Side-chain changes in a nanobody against a Streptomyces protein

The target is the Activator of Hsp90 ATPase homologue 1/2-like C-terminal domain-containing protein from Streptomyces.

Target sequence: MAEQIPPGTSTSHGDTHTVRFVVPLAHPEERVWLALTTPGGLRGWLAEAEVLQARLGGAVTLRWLNTKPATVVSGTVTAWDVERIVEYTVEVHGRMRFHIEPGGPPGSTVLRFTNEFRGTDDLRLDCLAGWHDHFTYLADFLDGRAADWAAWSRERWQDLRDRYEARDFGAT

Starting nanobody binder, numbered sequentially along its chain: EVQLVESGGGLVQPGRSLTLSCAASGFTGIIAAMGWYRQAPGKQRELVAAINLVETDYADSVKGRFTISRDNAKNSIYLQMNSLRPEDTALYYCAARLGLFSRDYWGQGTQVTVSS

Modelled complex:
Amino acid sequence: MAEQIPPGTSTSHGDTHTVRFVVPLAHPEERVWLALTTPGGLRGWLAEAEVLQARLGGAVTLRWLNTKPATVVSGTVTAWDVERIVEYTVEVHGRMRFHIEPGGPPGSTVLRFTNEFRGTDDLRLDCLAGWHDHFTYLADFLDGRAADWAAWSRERWQDLRDRYEARDFGAT
Amino acid sequence: EVQLVESGGGLVQPGRSLTLSCAASGFTGIIAAMGWYRQAPGKQRELVAAINLVETDYADSVKGRFTISRDNAKNSIYLQMNSLRPEDTALYYCAARLGLFSRDYWGQGTQVTVSS
């Protein structure tokens, strides 16, 4: 189980959902920034960046390598403040905003994440599980263990999704 | 509750054409990916054609003969199957992935039989 990542939260207004995570990382802000904003970084924990124009208003295209057929989304960089904020706004999944802050211990970081999108309640639960799973890969990537997407399985995602769903109904 | 309903299967002679349809309902927003899979008796289910927001993808065995298309206004996909061969005989399933991290939803399937 992904015990190192604090559980995410969400809020909803109609069919618009906002998923949030606060992820403590034992790595400096500069390393976290590169993981979020370079093709080599992104591929190690999230997706292949087929296009990434690393500037405000730049184009972005992300291809997930863990499923077939691949899920691909395109959009623009809608926030860019070096080593502090990056936001990718893409089709289907809307705004994906990453905010980097210094952590308490020297050389550590707190990553604050939001994803705002339209969809069903099932999509909300899918996204809580999906982002939780990927933030676990982010922690591993920063420790020098890039994801092997050919070996990815849905098992952890499913376990996380079941736990998020149970939380909604007040089950233990 | 997401539903996928396939139609358009049937019995046809080799070399003829058939169009499959799949309509999706029971969701909000744009579907991230949809596709057609097929399973012949005694064989594993295989991808035939898929369409996402950027591109299409085809199994090698159907390239040049089959075309997938999408009508976002109707939340539907179609499979145009030309130059049908007996080897295309299978139960054809529609699948949809609603979002970035979603599992696939599946229809019940429509039978395509190609024989003399």

Every structure and binding outcome here comes from a computed prediction, not a measurement.

Q: In round 1, would the binder's Ile30→Gln variant outcompete the starting design, the initial template?

A: Plausibly not; the predictions are evenly matched. This CDR1 position still rests against target Val92 and adds a hydrogen bond to its backbone, while binder Phe101 loses a backbone hydrogen bond to target Arg154. The template, always the best design so far, stays unchanged.

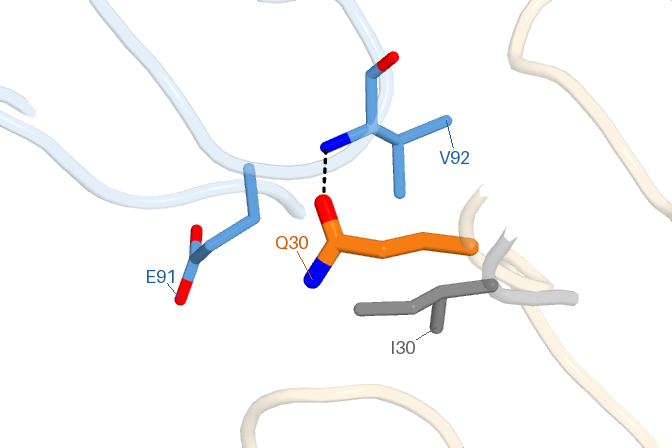
Ile30→Gln, with the old side chain gray, the new one orange and target Glu91 and Val92 blue. Dashes in these pictures mark polar contacts in a single prediction; only those that persist from model to model count as bonds in the text.

Q: Does the Leu100→Phe variant of round 2 bind less or more avidly than the template?

A: About equally avidly, by prediction, so leucine stays. Both CDR3 side chains touch target Trp64 and His93, and the ring trades target Val73 for Thr71 and Trp131. The site appears to accommodate the extra bulk without rewarding it.

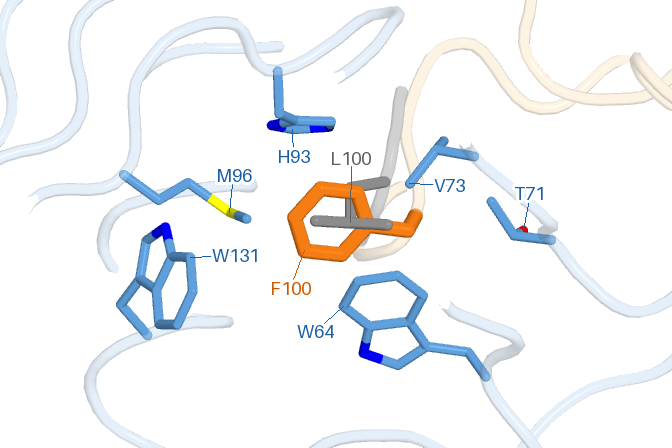
Leu100→Phe among target Trp64, Thr71, Val73, His93 and Trp131.

Q: If Leu53→Ser + Gly99→Tyr were adopted in round 3, would the pair be worth keeping?

A: No, predicted binding declines. Binder Ser53 exchanges packing against target Glu91 and Val92 for a hydrogen bond to Glu91, while Tyr99 reaches target Gly119 and Leu123. Binder Phe101 and Ser102 lose their hydrogen bonds, suggesting that replacing the flexible glycine disturbs CDR3, though either change could be responsible.

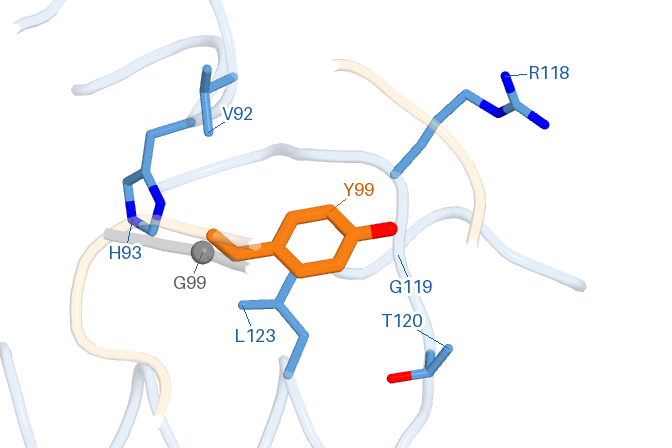
Gly99→Tyr near target Val92, His93, Gly119 and Leu123.

Q: Could Asn52→Thr + Arg97→Gln give the binder a tighter hold in round 4?

A: No, the modelled hold is looser, and both are dropped. Binder Asn52 bonds to the backbone of target Ala70 and touches Val72, whereas threonine leans on target Pro69. The shorter Gln97 gives up arginine's hydrogen bonds to target Thr67, Thr71 and the Pro69 backbone. Both changes remove bonds to one target loop, so the blame cannot be divided.

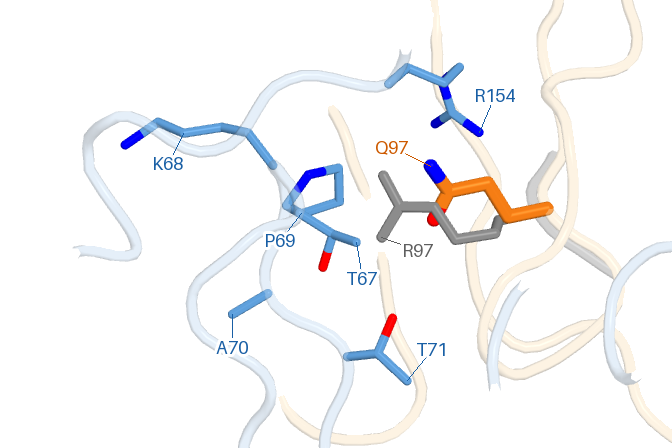
Arg97→Gln beside target Thr67, Pro69, Thr71 and Arg154.

Q: Would round 5's Thr28→Leu + Arg97→Trp variant outcompete the template?

A: Plausibly not; they are predicted to be level, and the template stands. Binder Trp97 lies against target Pro69 without arginine's hydrogen bonds, while Leu28 settles onto target Asp15, Gly119 and Thr120, which threonine only grazes. New packing, and a salt bridge from binder Asp104 to target Arg154, may offset the lost bonds.

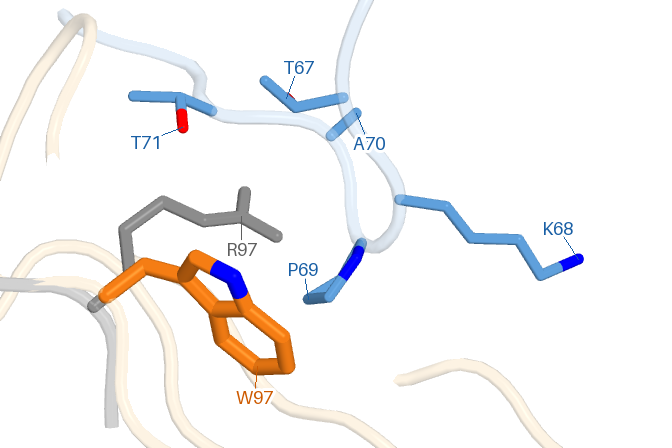
Arg97→Trp along the target loop from Thr67 to Thr71.

Q: With Ala50→Met + Phe101→Leu in round 6, is binding less or more avid?

A: Less avid, as computed, so neither is kept. Binder Met50 touches target Pro69 just as alanine does. Binder Phe101 occupies a pocket lined by target Trp64, Cys127, Gly130, Trp131 and His134; leucine loses Cys127 and the backbone bond to target Arg154. A smaller, nonaromatic side chain may fit less well, although its effect is not isolated.

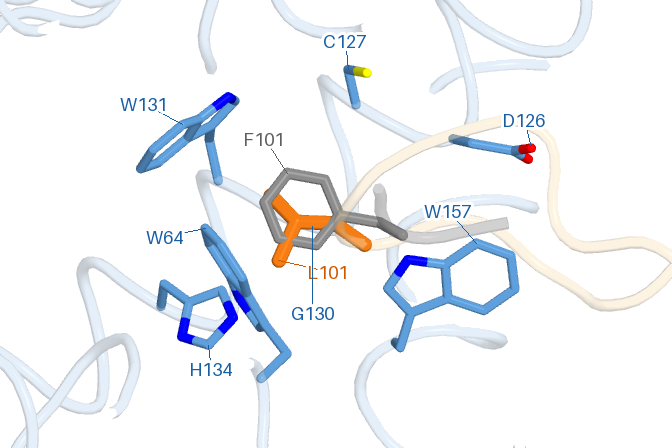
Phe101→Leu among target Trp64, Cys127, Gly130, Trp131 and His134.

Q: Would Tyr105→Phe be worth keeping in round 7?

A: Not especially; predicted binding barely changes, and tyrosine remains. Binder Tyr105 only brushes target Asp122, and phenylalanine makes no lasting contact, so the hydroxyl seems to contribute little.

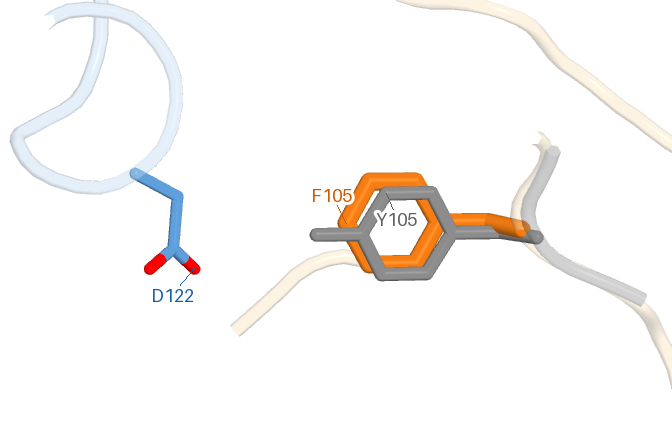
Tyr105→Phe with target Asp122.

Q: Could Glu55→Asp + Phe101→Ile tighten the hold in round 8?

A: No, a looser hold is predicted, and the pair is discarded. Binder Asp55 preserves the salt bridge to target Arg63. Ile101 touches target His134 and Trp157 but leaves the rest of the pocket, and binder Ser102 loses its bond to target Asp126. Poor pocket filling is the likelier cause.

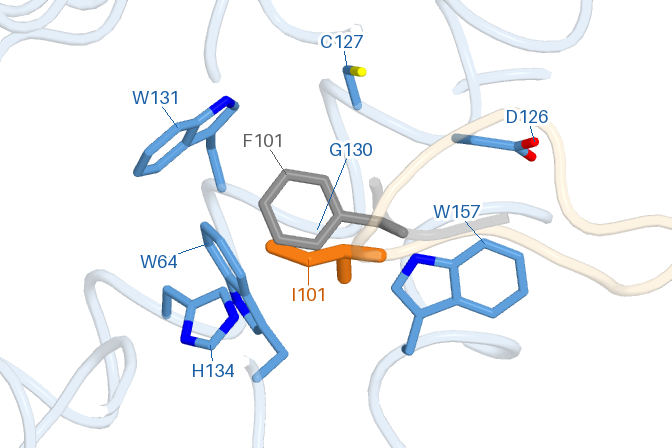
Phe101→Ile with target Trp64, Trp131, His134 and Trp157.

Q: In round 9, would the Arg103→Lys variant outcompete the template?

A: Plausibly not; the models look evenly matched, so arginine stays. Binder Arg103 sits near the similarly positive target Arg161. Lysine avoids that neighbour but only skims target Asp126, Arg154 and Trp157, and any relief from repulsion brings no evident benefit.

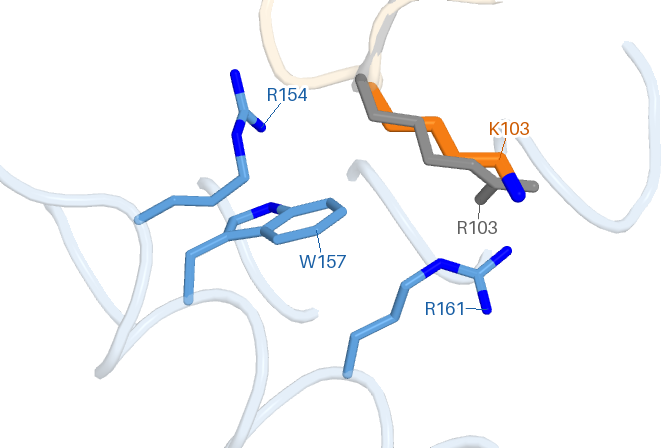
Arg103→Lys near target Arg154, Trp157 and Arg161.

Q: Does round 10's Phe101→Glu variant bind less or more avidly than the template?

A: Less avidly, the prediction says, and it is set aside. Glutamate hydrogen-bonds to target Asn66 and His134, but abandons target Trp64, Cys127, Gly130 and Trp131 and brings its negative charge near target Asp133. This lone change implicates position 101 directly: polar bonds apparently cannot replace the ring's packing.

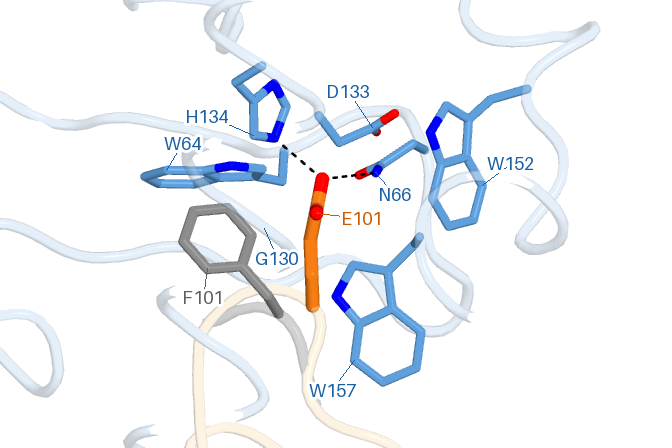
Phe101→Glu with target Trp64, Asn66, Asp133 and His134.

Q: If round 11 adopted Phe101→His + Arg103→Tyr, would that be worth keeping?

A: Not especially; expected binding hardly moves, and the template remains. Binder His101 retains the pocket contacts except target His134. Tyr103 removes the charge near target Arg161 and lies against target Thr67, Trp152, Arg154 and Trp157. A flat ring may be what the pocket needs, though tyrosine could be masking a cost.

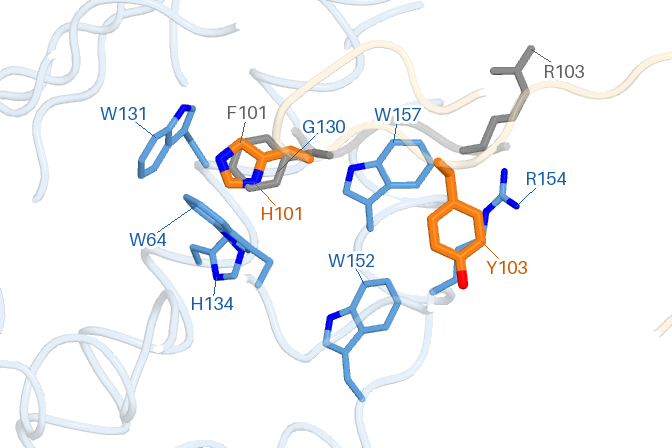
Phe101→His + Arg103→Tyr with target Trp64, Trp131, Trp152, Arg154 and Trp157.

Q: Could Leu53→His + Phe101→Val give a tighter hold in round 12?

A: No, the predicted hold is far looser, and both are rejected. Binder His53 loses leucine's packing against target Glu91 and Val92, while the small Val101 rests only against target Gly130 and Trp157. Losing packing at two sites together may explain the size of the drop.

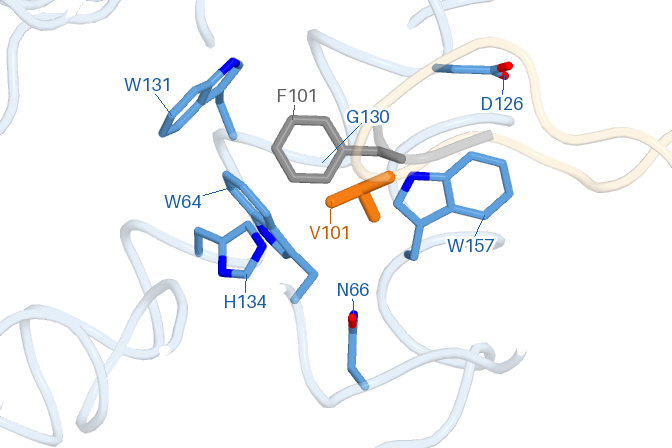
Phe101→Val with target Trp64, Gly130, Trp131 and Trp157.

Q: Would the Leu98→Gly variant outcompete the template in round 13?

A: Plausibly not; computed binding is about equal, so leucine is retained. Either residue makes only glancing contact with target Val92, suggesting that this side chain does little in the current template.

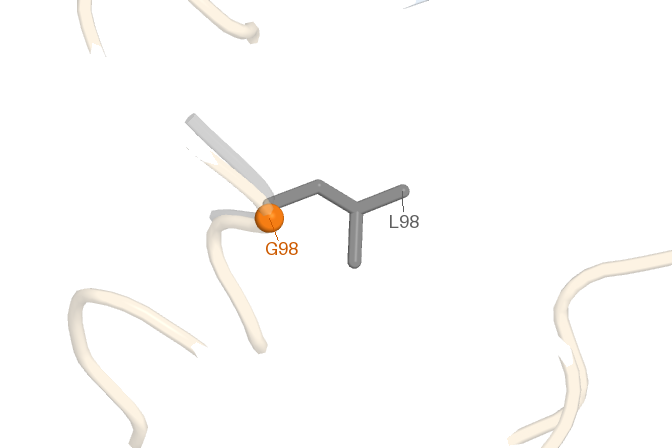
Leu98→Gly, with no target residue close enough to be drawn.

Q: In round 14, does Asn52→Leu + Ser102→Arg make binding less or more avid?

A: Far less avid, by prediction, and neither is carried forward. In the template, Asn52 hydrogen-bonds to the backbone of target Ala70, and Ser102 to target Asp126. The variant cannot be placed reliably on the target, so its contacts offer no explanation.

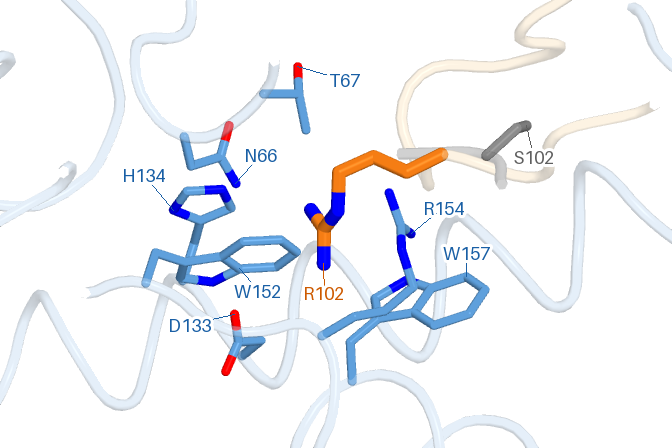
Ser102→Arg, with the variant laid onto the template's pose, near target Asp133, His134, Arg154 and Trp157.

Q: Would Leu100→Ile be worth keeping in round 15?

A: Yes, predicted binding improves, and this becomes the template. Isoleucine keeps leucine's contacts with target Trp64, Val73 and His93, including the backbone bond to His93, and adds target Thr71. Binder Phe101 now touches target His93 too. Branching nearer the backbone may give a snugger fit in this setting.

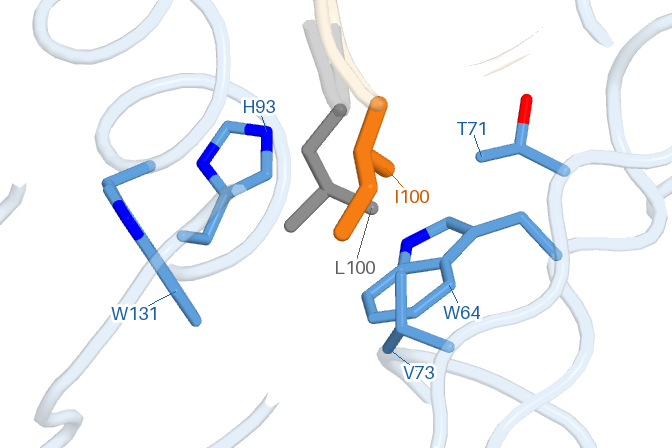
Leu100→Ile among target Trp64, Thr71, Val73 and His93.

Q: Could Glu55→Thr + Arg97→His tighten the new template's hold in round 16?

A: Yes, a tighter hold is predicted, and both join the template. Binder Thr55 gives up the salt bridge to target Arg63. His97 rests against target Thr67, shedding arginine's hydrogen bonds to that loop and its positive charge near target Arg154. Binder Ala33 and Tyr37 gain packing against the same loop, although binder Asn52, Ile100 and Ser102 lose hydrogen bonds. Closer packing and less repulsion may outweigh the losses, but neither change is tested alone.

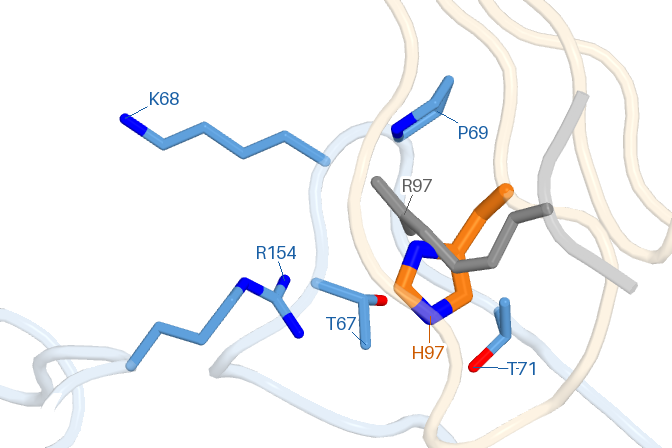
Arg97→His beside target Thr67, Lys68, Pro69, Thr71 and Arg154.

Q: In round 17, would the Ile100→Leu variant outcompete the template?

A: Yes, it is predicted to, and leucine is adopted. In this template Ile100 touches target Trp64, Val92 and His93. Leucine trades Trp64 for target Phe117 and Leu123 and restores the backbone bond to His93, while binder Leu98 gains target Leu123 and binder Arg103 gains target Trp157. This reversal of round 15 suggests that the intervening pair alters how CDR3 sits.

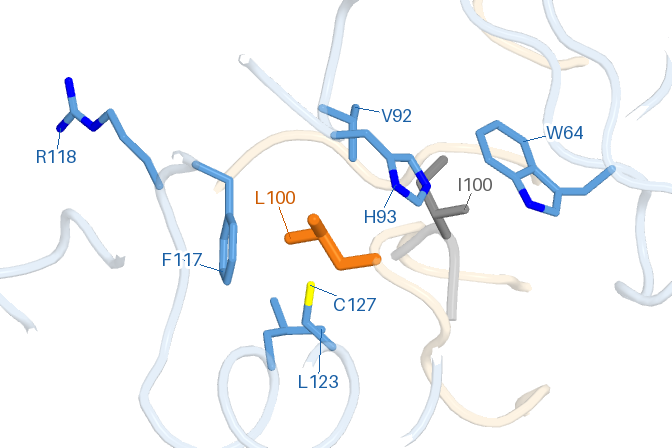
Ile100→Leu among target Trp64, Val92, His93, Phe117 and Leu123.

The round 17 design is the best overall. It differs from the start only by Glu55→Thr + Arg97→His, yet is predicted to bind far better.

Final sequence: EVQLVESGGGLVQPGRSLTLSCAASGFTGIIAAMGWYRQAPGKQRELVAAINLVTTDYADSVKGRFTISRDNAKNSIYLQMNSLRPEDTALYYCAAHLGLFSRDYWGQGTQVTVSS

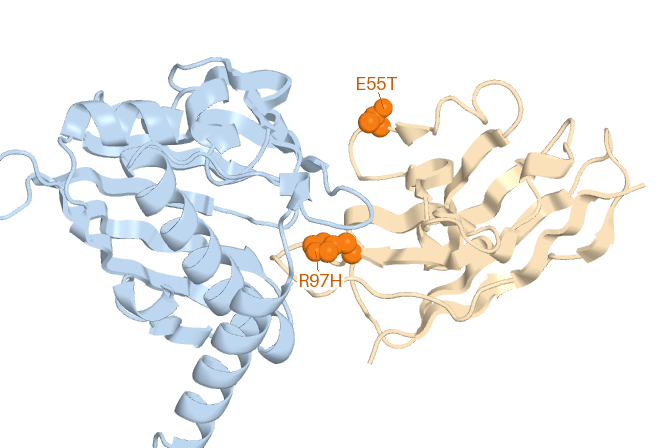
The whole final complex, with the target pale blue, the binder pale orange and the side chains that differ from the start as orange spheres.

The predictions favor a binder anchored by an aromatic ring at position 101, in the pocket of target Trp64, Cys127, Gly130, Trp131 and His134. Phenylalanine serves well, and histidine is tolerated alongside binder Tyr103. Position 100 suits a hydrophobic side chain beside target His93, with leucine preferred to isoleucine once the binder carries Thr55 and His97.

That pair is favored together, accompanying close packing of binder Ala33, Tyr37 and His97 against the target loop from Thr67 to Thr71. Salt bridges in the final model come from binder Asp57 to target Arg63 and from binder Asp104 to target Arg154.

The predictions argue against glutamate at binder position 101 and, on evidence from paired changes only, against aliphatic side chains there. With the same caveat, they favor leaving binder Asn52, Leu53, Gly99 and Ser102 alone. Extra hydrogen bonds are not worth pursuing at the expense of pocket packing.